# Reading the interface of a minibinder for EcoKMrr

The target is EcoKMrr from Actinomycetota, possibly a single domain of it: MVMPTWDEFMAPVLRALQSGETVKRRDLEERVVAAEGLSEDELAEALPSGQLRYRNRIGWATSYLGRADAISRPARGQYAITDAGRRLLADHPNGISEKALRAFVGDPDASYTWKALQGMEARATAITSDPEPVTGLDPEEQIADGIGRINATVADELLTRLHDNSPTFFEQTVINLLVAMGYGGAGGKATVTRTSNDGGIDGIIDQDALGLSRVYVQAKRYAPDNSVGRPELQAFVGALSGKADGGVFITTGRFSKGAAEYAEVVPTRIILIDGARLAGLMIRYGVGVQVKQTLQIVEVDEDFFE

The starting design is a 75-residue minibinder: RRRFSADELEEAQFFLFNGQDEFDDILDDDDFTEEDRRQYLYINRLLLEINENYPGFLTPDELAITRFNARFFRR

Structure prediction before any mutation:
């Protein structure tokens, strides 16, 4: 005797629920096993993961029936037949095929869950047919999108940790970032004069390895809902005058609209780095983060095949 | 590229379609066994392998969850 296919389990599942009572998953499985008379060999057959094949197939049957609204899930792990399920069983007393279920549903958009199932099936069919995937994104775009989502989570955690640590820790982190970005001239050292007691730095740093130009740097650790205003940037521009070729103002917070507008119109070039950009730079230059995994994308070596 | 057996695809697809709901329910339950852990680890690694051989099989959200699950179920 051959174990029923997943769709051959649909009618037994509906019959096991036919009284209308709510049934737990384990009890449903037991009723189906008993009704179908599965042998000990069939009950012991395992899939590569070690999961039992008959349980997996009953699971497929309940999944399709649930998405077709033929059964409901009144509580976690509990199942009941619906009026639709009773009609489906009545129309097919000797068994329900996958084809019959699809005809019963009719509309591929009948519900969100039914539609989602169809999209997943299309992806699986692409594998068995071994043609191009049906998705719209190319593989490298998918990788870049995934990395971007991971990095967004890391950036949020970095900002949280910068806010939760000491002011001295923030100051050192900014210095480490500037050095990692190539600031500090030959030898990689920054000359920074500290004048803040609340987690700031203030000073001059070489912009390039040869020290041909200098940048005035100021960094302030602000609460996430706090902004740097125009008066603070005006003081910053005043402080750099005659001492540096331009300036970089860094904060864990945000810049007000007035501050951003001021930075655009002043003759001296100043760069504003808010908390989001600060976290992005930390990730890019490896400050406060470490490589978890390296993924290689390869292509055919055309020279090898010449 | 690696070809996948019908059994491998059956398990991977079932977990992708239904297993996250079951996994979430089990995480709040003391019934999660070592055998369950090994089975879920195997399936999540299989999903990653399928996606590696057929890019785009997993959406970005599905890939993120699958990587999390594979990490979570490691010893």
């Amino acid at each position: 005797m051959v174990m029923p296919t997943w769709d051959e389990f649909m009618a037994p599942v509906l019959r096991a629920l036919q009284s209308g009572e709510t049934v737990k998953r384990r009890d449903l499985e037991e009723r189906v096993v008993a009704a179908e008379g599965l042998s000990e060999d069939e009950l012991a057959e395992a899939l590569p993961s070690g999961q039992l094949r008959y349980r997996n197939r009953i699971g497929w049957a309940t999944s399709y029936l649930g998405r077709a609204d033929a059964i409901s899930r009144p509580a976690r792990g509990q199942y009941a037949i619906t009026d639709a399920g009773r009609r489906l069983l009545a129309d097919h007393p000797n068994g329900i095929s996958e084809k019959a279920l699809r005809a019963f549903v009719g509309d591929p958009d009948a519900s969100y869950t039914w539609k989602a199932l169809q999209g997943m099936e299309a992806r699986a069919t692409a594998i068995t047919s071994d043609p191009e995937p049906v998705t719209g994104l190319d593989p490298e775009e998918q990788i870049a999108d995934g990395i971007g989502r991971i990095n967004a989570t890391v950036a949020d955690e970095l900002l949280t940790r910068l806010h939760d640590n000491s002011p001295t820790f923030f100051e050192q982190t900014v210095i480490n970032l500037l050095v990692a970005m190539g600031y500090g001239g030959a030898g990689g050292k920054a000359t920074v004069t500290r004048t803040s007691n609340d987690g700031g730095i203030d000073g001059i740093i070489d912009q390039d390895a040869l020290g041909l130009s200098r940048v005035y740097v100021q960094a302030k650790r602000y609460a996430p809902d706090n902004s740097v205003g125009r008066p603070e940037l005006q003081a910053f521009v005043g402080a750099l005058s005659g001492k540096a070729d331009g300036g970089v103002f860094i904060t864990t917070g945000r810049f007000s609209k007035g501050a951003a507008e001021y930075a655009e119109v002043v003759p001296t070039r100043i760069i504003l780095i808010d908390g989001a950009r600060l976290a992005g730079l930390m990730i890019r230059y490896g400050v406060g983060v470490q490589v978890k995994q390296t993924l290689q994308i390869v292509e055919v070596d055309e020279d090898f095949f010449e | 590229r690696r070809r996948f057996s019908a059994d491998e695809l059956e398990e991977a697809q079932f977990f992708l379609f239904n297993g996250q709901d079951e996994f979430d329910d089990i995480l709040d339950d003391d019934d999660f066994t070592e055998e369950d852990r090994r089975q879920y680890l195997y399936i999540n690694r299989l999903l990653l392998e399928i996606n590696e051989n057929y890019p785009g099989f997993l959406t970005p959200d599905e890939l993120a969850i699958t990587r999390f699950n594979a990490r979570f179920f490691r010893r």

The binder's first helix lies across the target's Trp60, with acidic side chains reaching toward surrounding arginines. Its second helix meets the target's Leu47–Gln51 loop, and the following binder loop rests against the target helix bearing Arg123 and Ile127. All structures here are predictions, and every outcome is computed from them rather than measured.

## The first helix and its flanks

The first mutant, E10P+D25Q, has a strongly negative predicted effect. In the parent sequence, the best design so far, binder Glu10 rests on target Trp60 and binder Asp25 on target Arg76. The mutant cannot be placed reliably. Proline may disrupt the first helix, although the two edits cannot be judged separately.

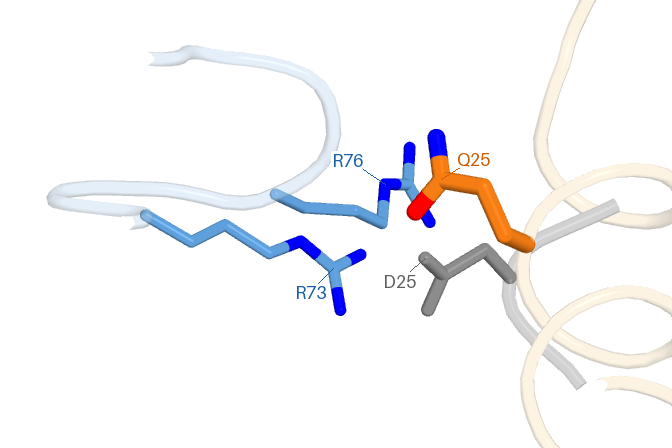
D25Q laid onto the earlier pose, with the old side chain gray, the new one orange, and target Arg73 and Arg76 blue. Throughout, dashed lines are the polar contacts of just the one model drawn; only those that persist from model to model count as bonds in the text.

I43H leaves predicted affinity essentially unchanged and is not kept. Binder Ile43 sits against target Ser49, which histidine only grazes. Binder Gln39 meanwhile shifts its hydrogen bonding from target Gly50 to Ser49, perhaps compensating.

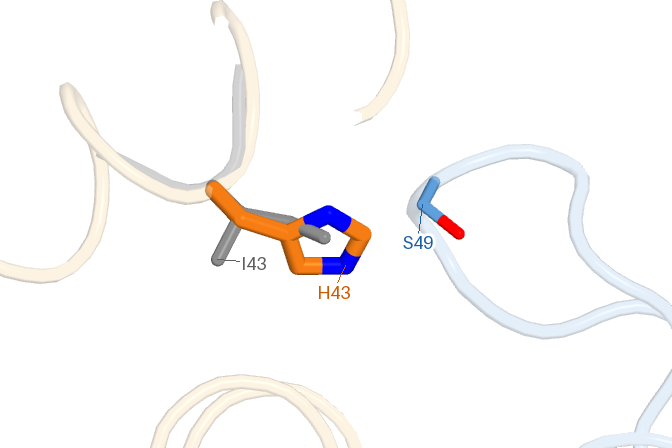
I43H beside target Ser49, with the old binder laid onto the new pose.

With E22F+F72Q, predicted affinity increases, and this becomes the parent sequence. Binder position 22 trades a salt bridge with target Arg25 for packing against it; arginine's flat end and hydrocarbon stem can both suit an aromatic ring. The pose shifts, and binder Asp28 replaces Asp25 against target Arg76, forming a salt bridge. Binder position 72 makes no lasting contact either way, so E22F is the likelier contributor.

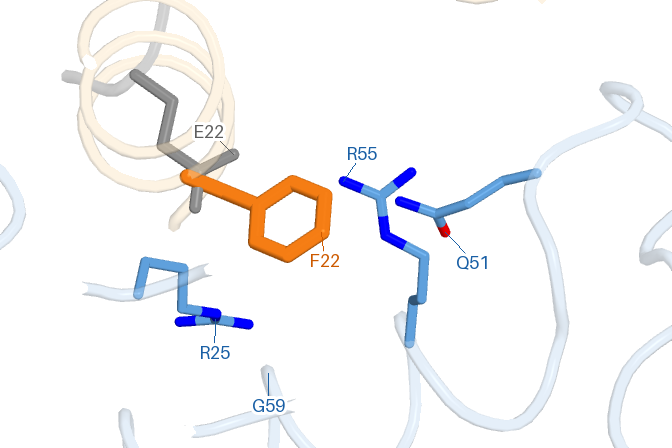
E22F among target Arg25, Gln51, Arg55 and Gly59, with the old binder laid onto the new pose.

R3M+L9E+I26T is expected to be a weaker binder. Binder position 3 moves from target Pro131 to Ser129, and the new Thr26 only skims the target. Binder Glu9 still meets target Ile127, but replacing leucine puts a charge against this nonpolar side chain, a plausible cost.

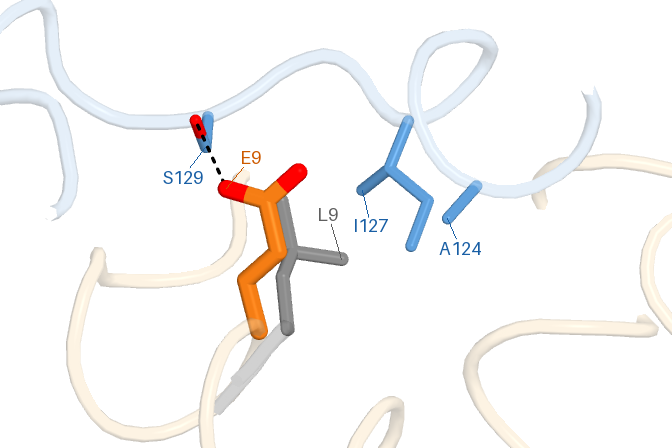
L9E near target Ala124, Ile127 and Ser129.

F17Y+F22V+L27A is predicted to destabilize the complex. Binder Tyr17 adds a hydrogen bond to target Arg67 but loses target Ala116, while the small Val22 no longer reaches target Arg25. Binder position 27 stays off the interface. The lost packing may outweigh the new bond.

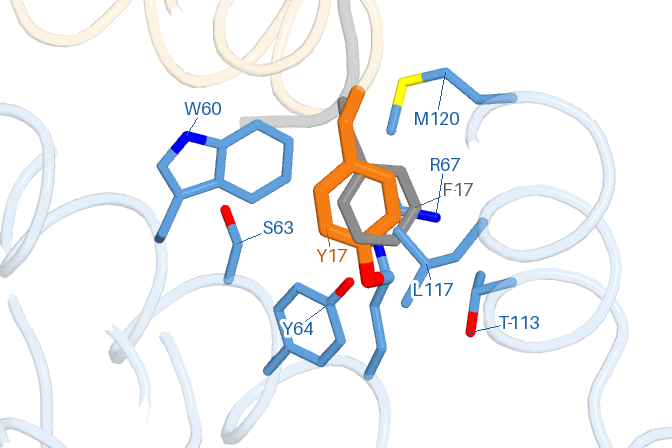
F17Y near target Ser63, Arg67 and Met120, with the old binder laid onto the new pose.

For E8V+Q13R+F57L, predicted affinity decreases. Binder Val8 settles on target Pro48, binder Arg13 extends to target Ile127 and Thr128, and binder Leu57 keeps phenylalanine's partners. However, the pose shifts and binder Phe22 leaves target Arg25. That loss, or extra positive charge facing an arginine-rich site, could offset the added contacts.

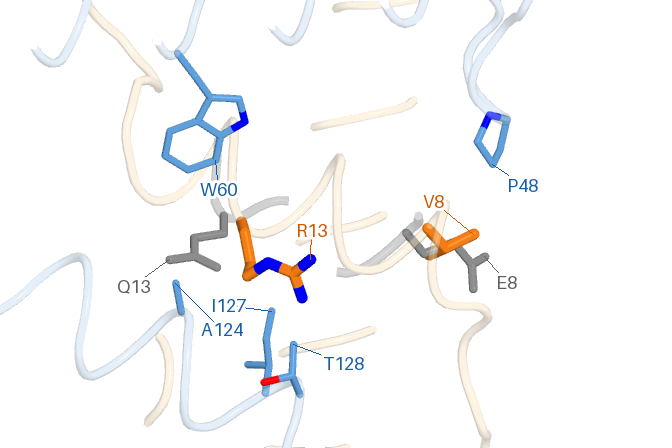
Q13R and E8V near target Pro48, Trp60 and Ile127, with the old binder laid onto the new pose.

D7W+G19Y+Y42V is expected to be a far weaker binder, and no dependable pose emerges. In the parent sequence, Asp7 pairs with target Arg53, and both Asp7 and Tyr42 touch target Pro48. Removing that charge and ring may loosen the hold on the target loop, though added bulk at binder position 19 could also matter.

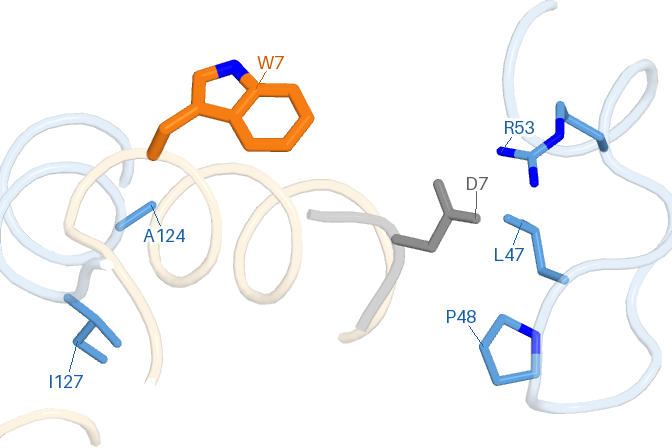
D7W laid onto the earlier pose, near target Leu47, Pro48 and Arg53.

The predicted effect of D28E is neutral, so the parent sequence stays. Binder Asp28 forms a salt bridge with target Arg76, which glutamate hardly reaches, while binder Tyr54 gains a hydrogen bond to target Asp130. This salt bridge appears dispensable.

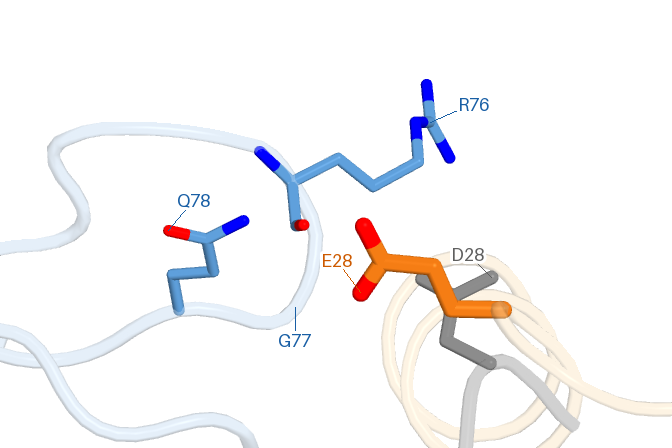
D28E beside target Arg76, Gly77 and Gln78.

## Around the target's Trp60 and Met120

E10D is predicted to stabilize the complex and is carried forward. Binder Glu10 only brushes target Arg53, Asn56, Arg57 and Trp60, whereas Asp10 hydrogen-bonds to Asn56 and Trp60 and lies against the latter. This lone edit preserves charge, so the benefit probably comes from geometry: a side chain one carbon shorter places its carboxylate beside both donors.

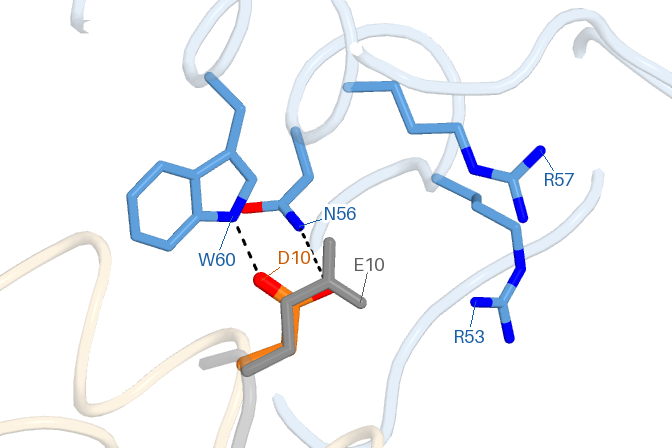
E10D among target Arg53, Asn56, Arg57 and Trp60.

Predicted affinity decreases sharply with D10Y+L16Y+E35Q, which has no trustworthy pose. Tyrosine replaces the binder carboxylate bonded to target Asn56 and Trp60, a likely source of damage. The other edits alter binder Leu16, which rests on target Met120, and binder Glu35, which scarcely meets target Ser49.

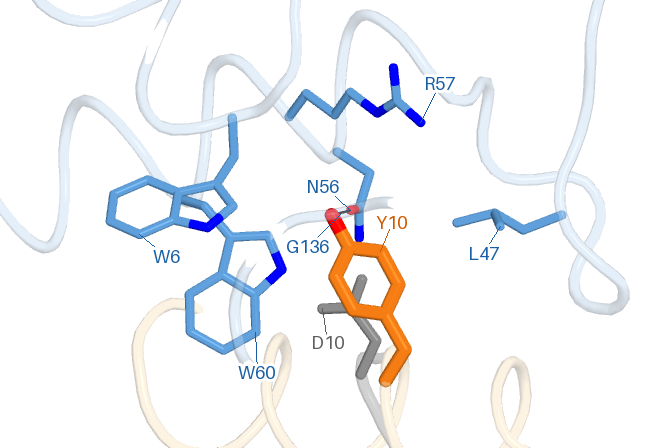
D10Y near target Asn56, Arg57 and Trp60.

L16F+F17R has a large negative predicted effect. Binder position 16 still touches target Met120. Binder Arg17 keeps the backbone hydrogen bond to target Arg67 but loses the ring's packing on target Trp60, Leu117 and Glu121. It also brings positive charge close to that target arginine, probably adding repulsion.

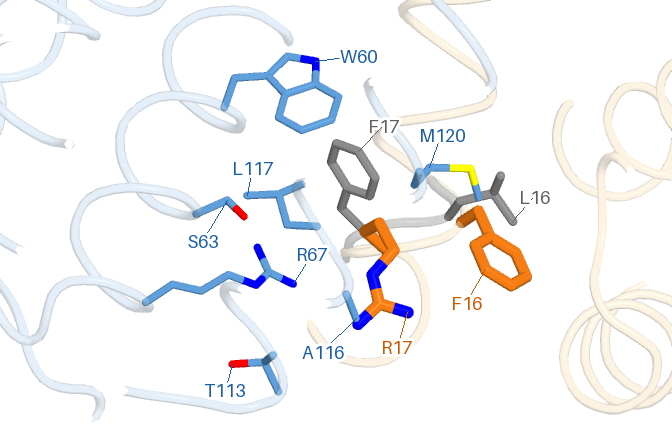
F17R and L16F near target Trp60, Arg67 and Met120.

Q13L+D21E+D24E is expected to be a stronger binder and becomes the parent sequence. Binder Leu13 retains glutamine's contacts with target Trp60 and Ala124 and adds Met120, a nonpolar patch that should suit leucine. Binder Glu21 preserves a salt bridge to target Arg73, and the longer Glu24 reaches target Arg76 more fully. Any of these edits could contribute.

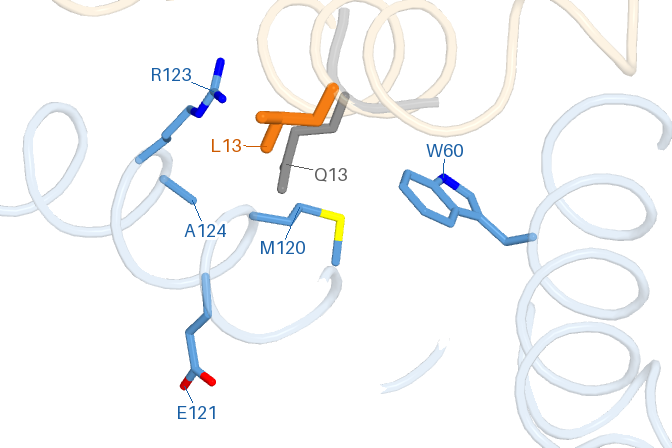
Q13L near target Trp60, Met120 and Ala124.

The predicted effect of D10E+F22E+E24D, which restores earlier residues, is negative. Binder Glu10 forms salt bridges with target Arg53 and Arg57, and binder Glu22 with target Arg25. Yet the hydrogen bond to target Asn56 disappears, binder Asp24 draws away from target Arg76, and binder Leu13 leaves target Met120. Close fit seems to matter more here than additional charge pairs.

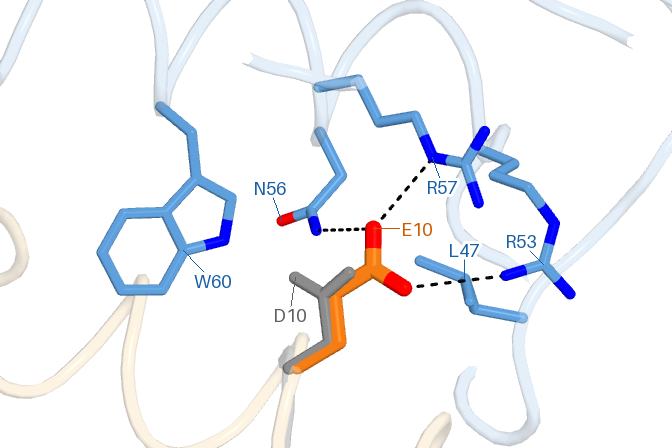
D10E near target Arg53, Asn56, Arg57 and Trp60, with the old binder laid onto the new pose.

F14V+F57N is predicted to destabilize the complex severely, leaving its placement uncertain. In the parent sequence, Phe14 covers target Gly59 and Trp60, and Phe57 lies against target Arg123 and Ile127. Glycine leaves room that a broad ring can fill, and neither replacement offers as much nonpolar surface. Either loss could be responsible.

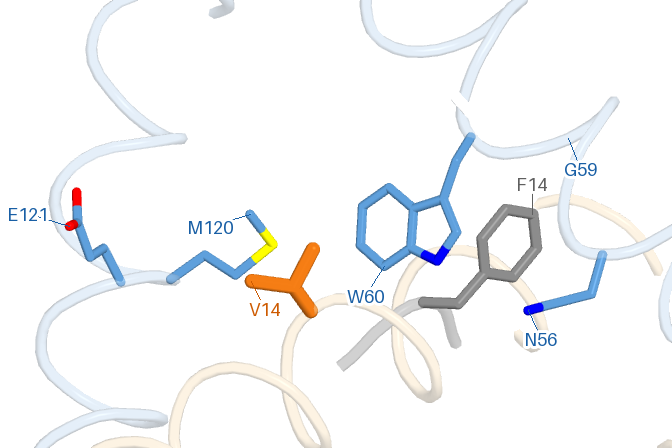
F14V laid onto the earlier pose, near target Asn56, Gly59 and Trp60.

## The target's Ser49 loop and the interface rim

For E11D+D28P+N44F, the predicted effect is positive, and all three edits enter the parent sequence. Binder Asp11 keeps glutamate's packing and hydrogen bonds at target Ser49. Binder Pro28 gives up the salt bridge to target Arg76, and position 44 remains without a steady partner. These contacts do not explain the gain, although elsewhere binder Asn18 now meets target Trp60 and binder Phe22 meets target Gly59.

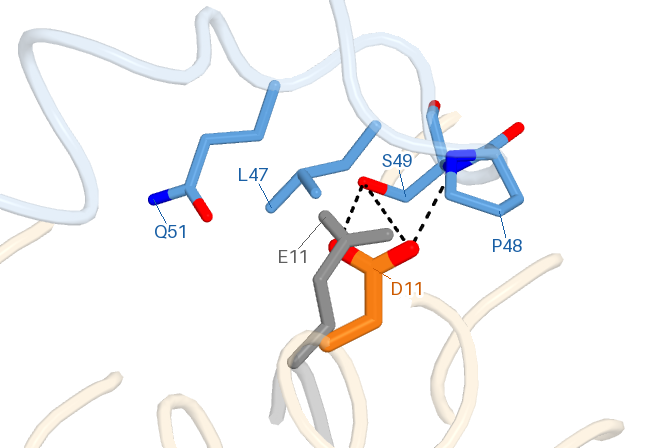
E11D beside target Leu47, Pro48, Ser49 and Gln51.

With D7T+D11E+Q39E, predicted affinity decreases greatly. Binder Thr7 loses target Leu47 and the salt bridge to target Arg53, while binder Glu39 loses the hydrogen bond to the backbone of target Gly50. Unlike glutamine, charged glutamate cannot donate to a carbonyl. Binder position 11 keeps its contacts, making the other edits the likelier causes.

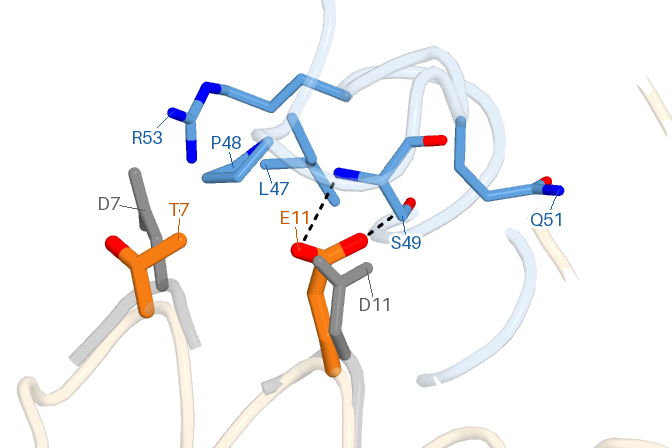
D11E and D7T near target Leu47, Pro48, Ser49 and Arg53.

I26D+P28E+I65R is expected to bind about as well as the parent sequence and is not adopted. Binder position 26 loses its packing on target Arg55. In the shifted pose, binder Glu28 reaches target Ser256 and Lys257, and binder Arg65 pairs with target Asp274, but binder Asn18 lets go of target Trp60 and Arg67. Gains and losses apparently cancel.

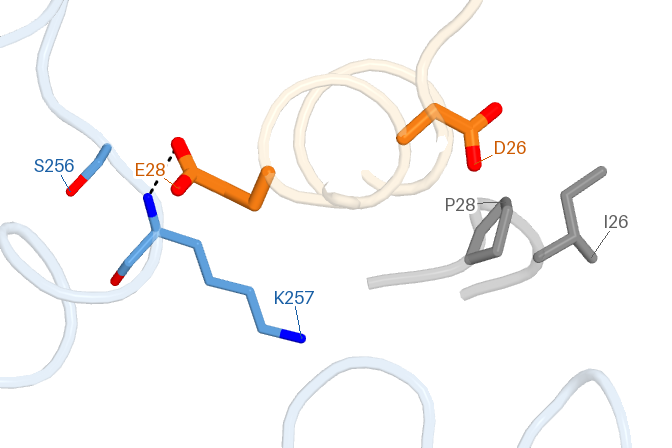
I26D and P28E with target Ser256 and Lys257, the old binder laid onto the new pose.

## The whole interface

The best design combines E22F+F72Q, E10D, Q13L+D21E+D24E and E11D+D28P+N44F. Its interface is modelled with confidence, and it is expected to be a much stronger binder than the starting design.

Its sequence is: RRRFSADELDDALFFLFNGQEFFEDILPDDDFTEEDRRQYLYIFRLLLEINENYPGFLTPDELAITRFNARQFRR

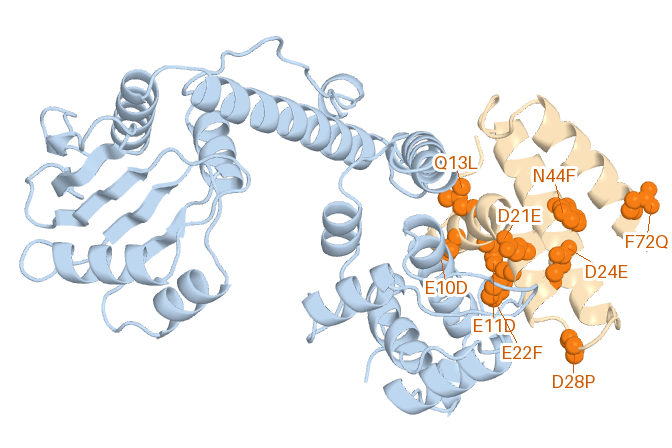
The final complex, with the target pale blue, the binder pale orange, and side chains that differ from the start as orange spheres.

The predictions favor a first helix fitted closely around target Trp60. The clearest preference is for a short acid at binder position 10, hydrogen-bonded to target Asn56 and Trp60. Evidence from combined edits points to leucines at binder positions 9 and 13 and phenylalanines at 14, 17, 22 and 57, covering nonpolar patches and arginine side chains. At the target's Ser49 loop, the favored arrangement uses binder Asp7 paired with target Arg53, an acid at binder position 11, an amide at 39 and an aromatic ring at 42.

The predictions disfavor mutants that put proline or a bulky ring at binder position 10, place charges at 9, 13 or 17, or shrink the interface rings, though these edits never appear alone. Despite the target's many arginines, salt bridges from binder positions 22 and 28 appear expendable, and new charge pairs seem a poor trade for central packing and well-placed hydrogen bonds.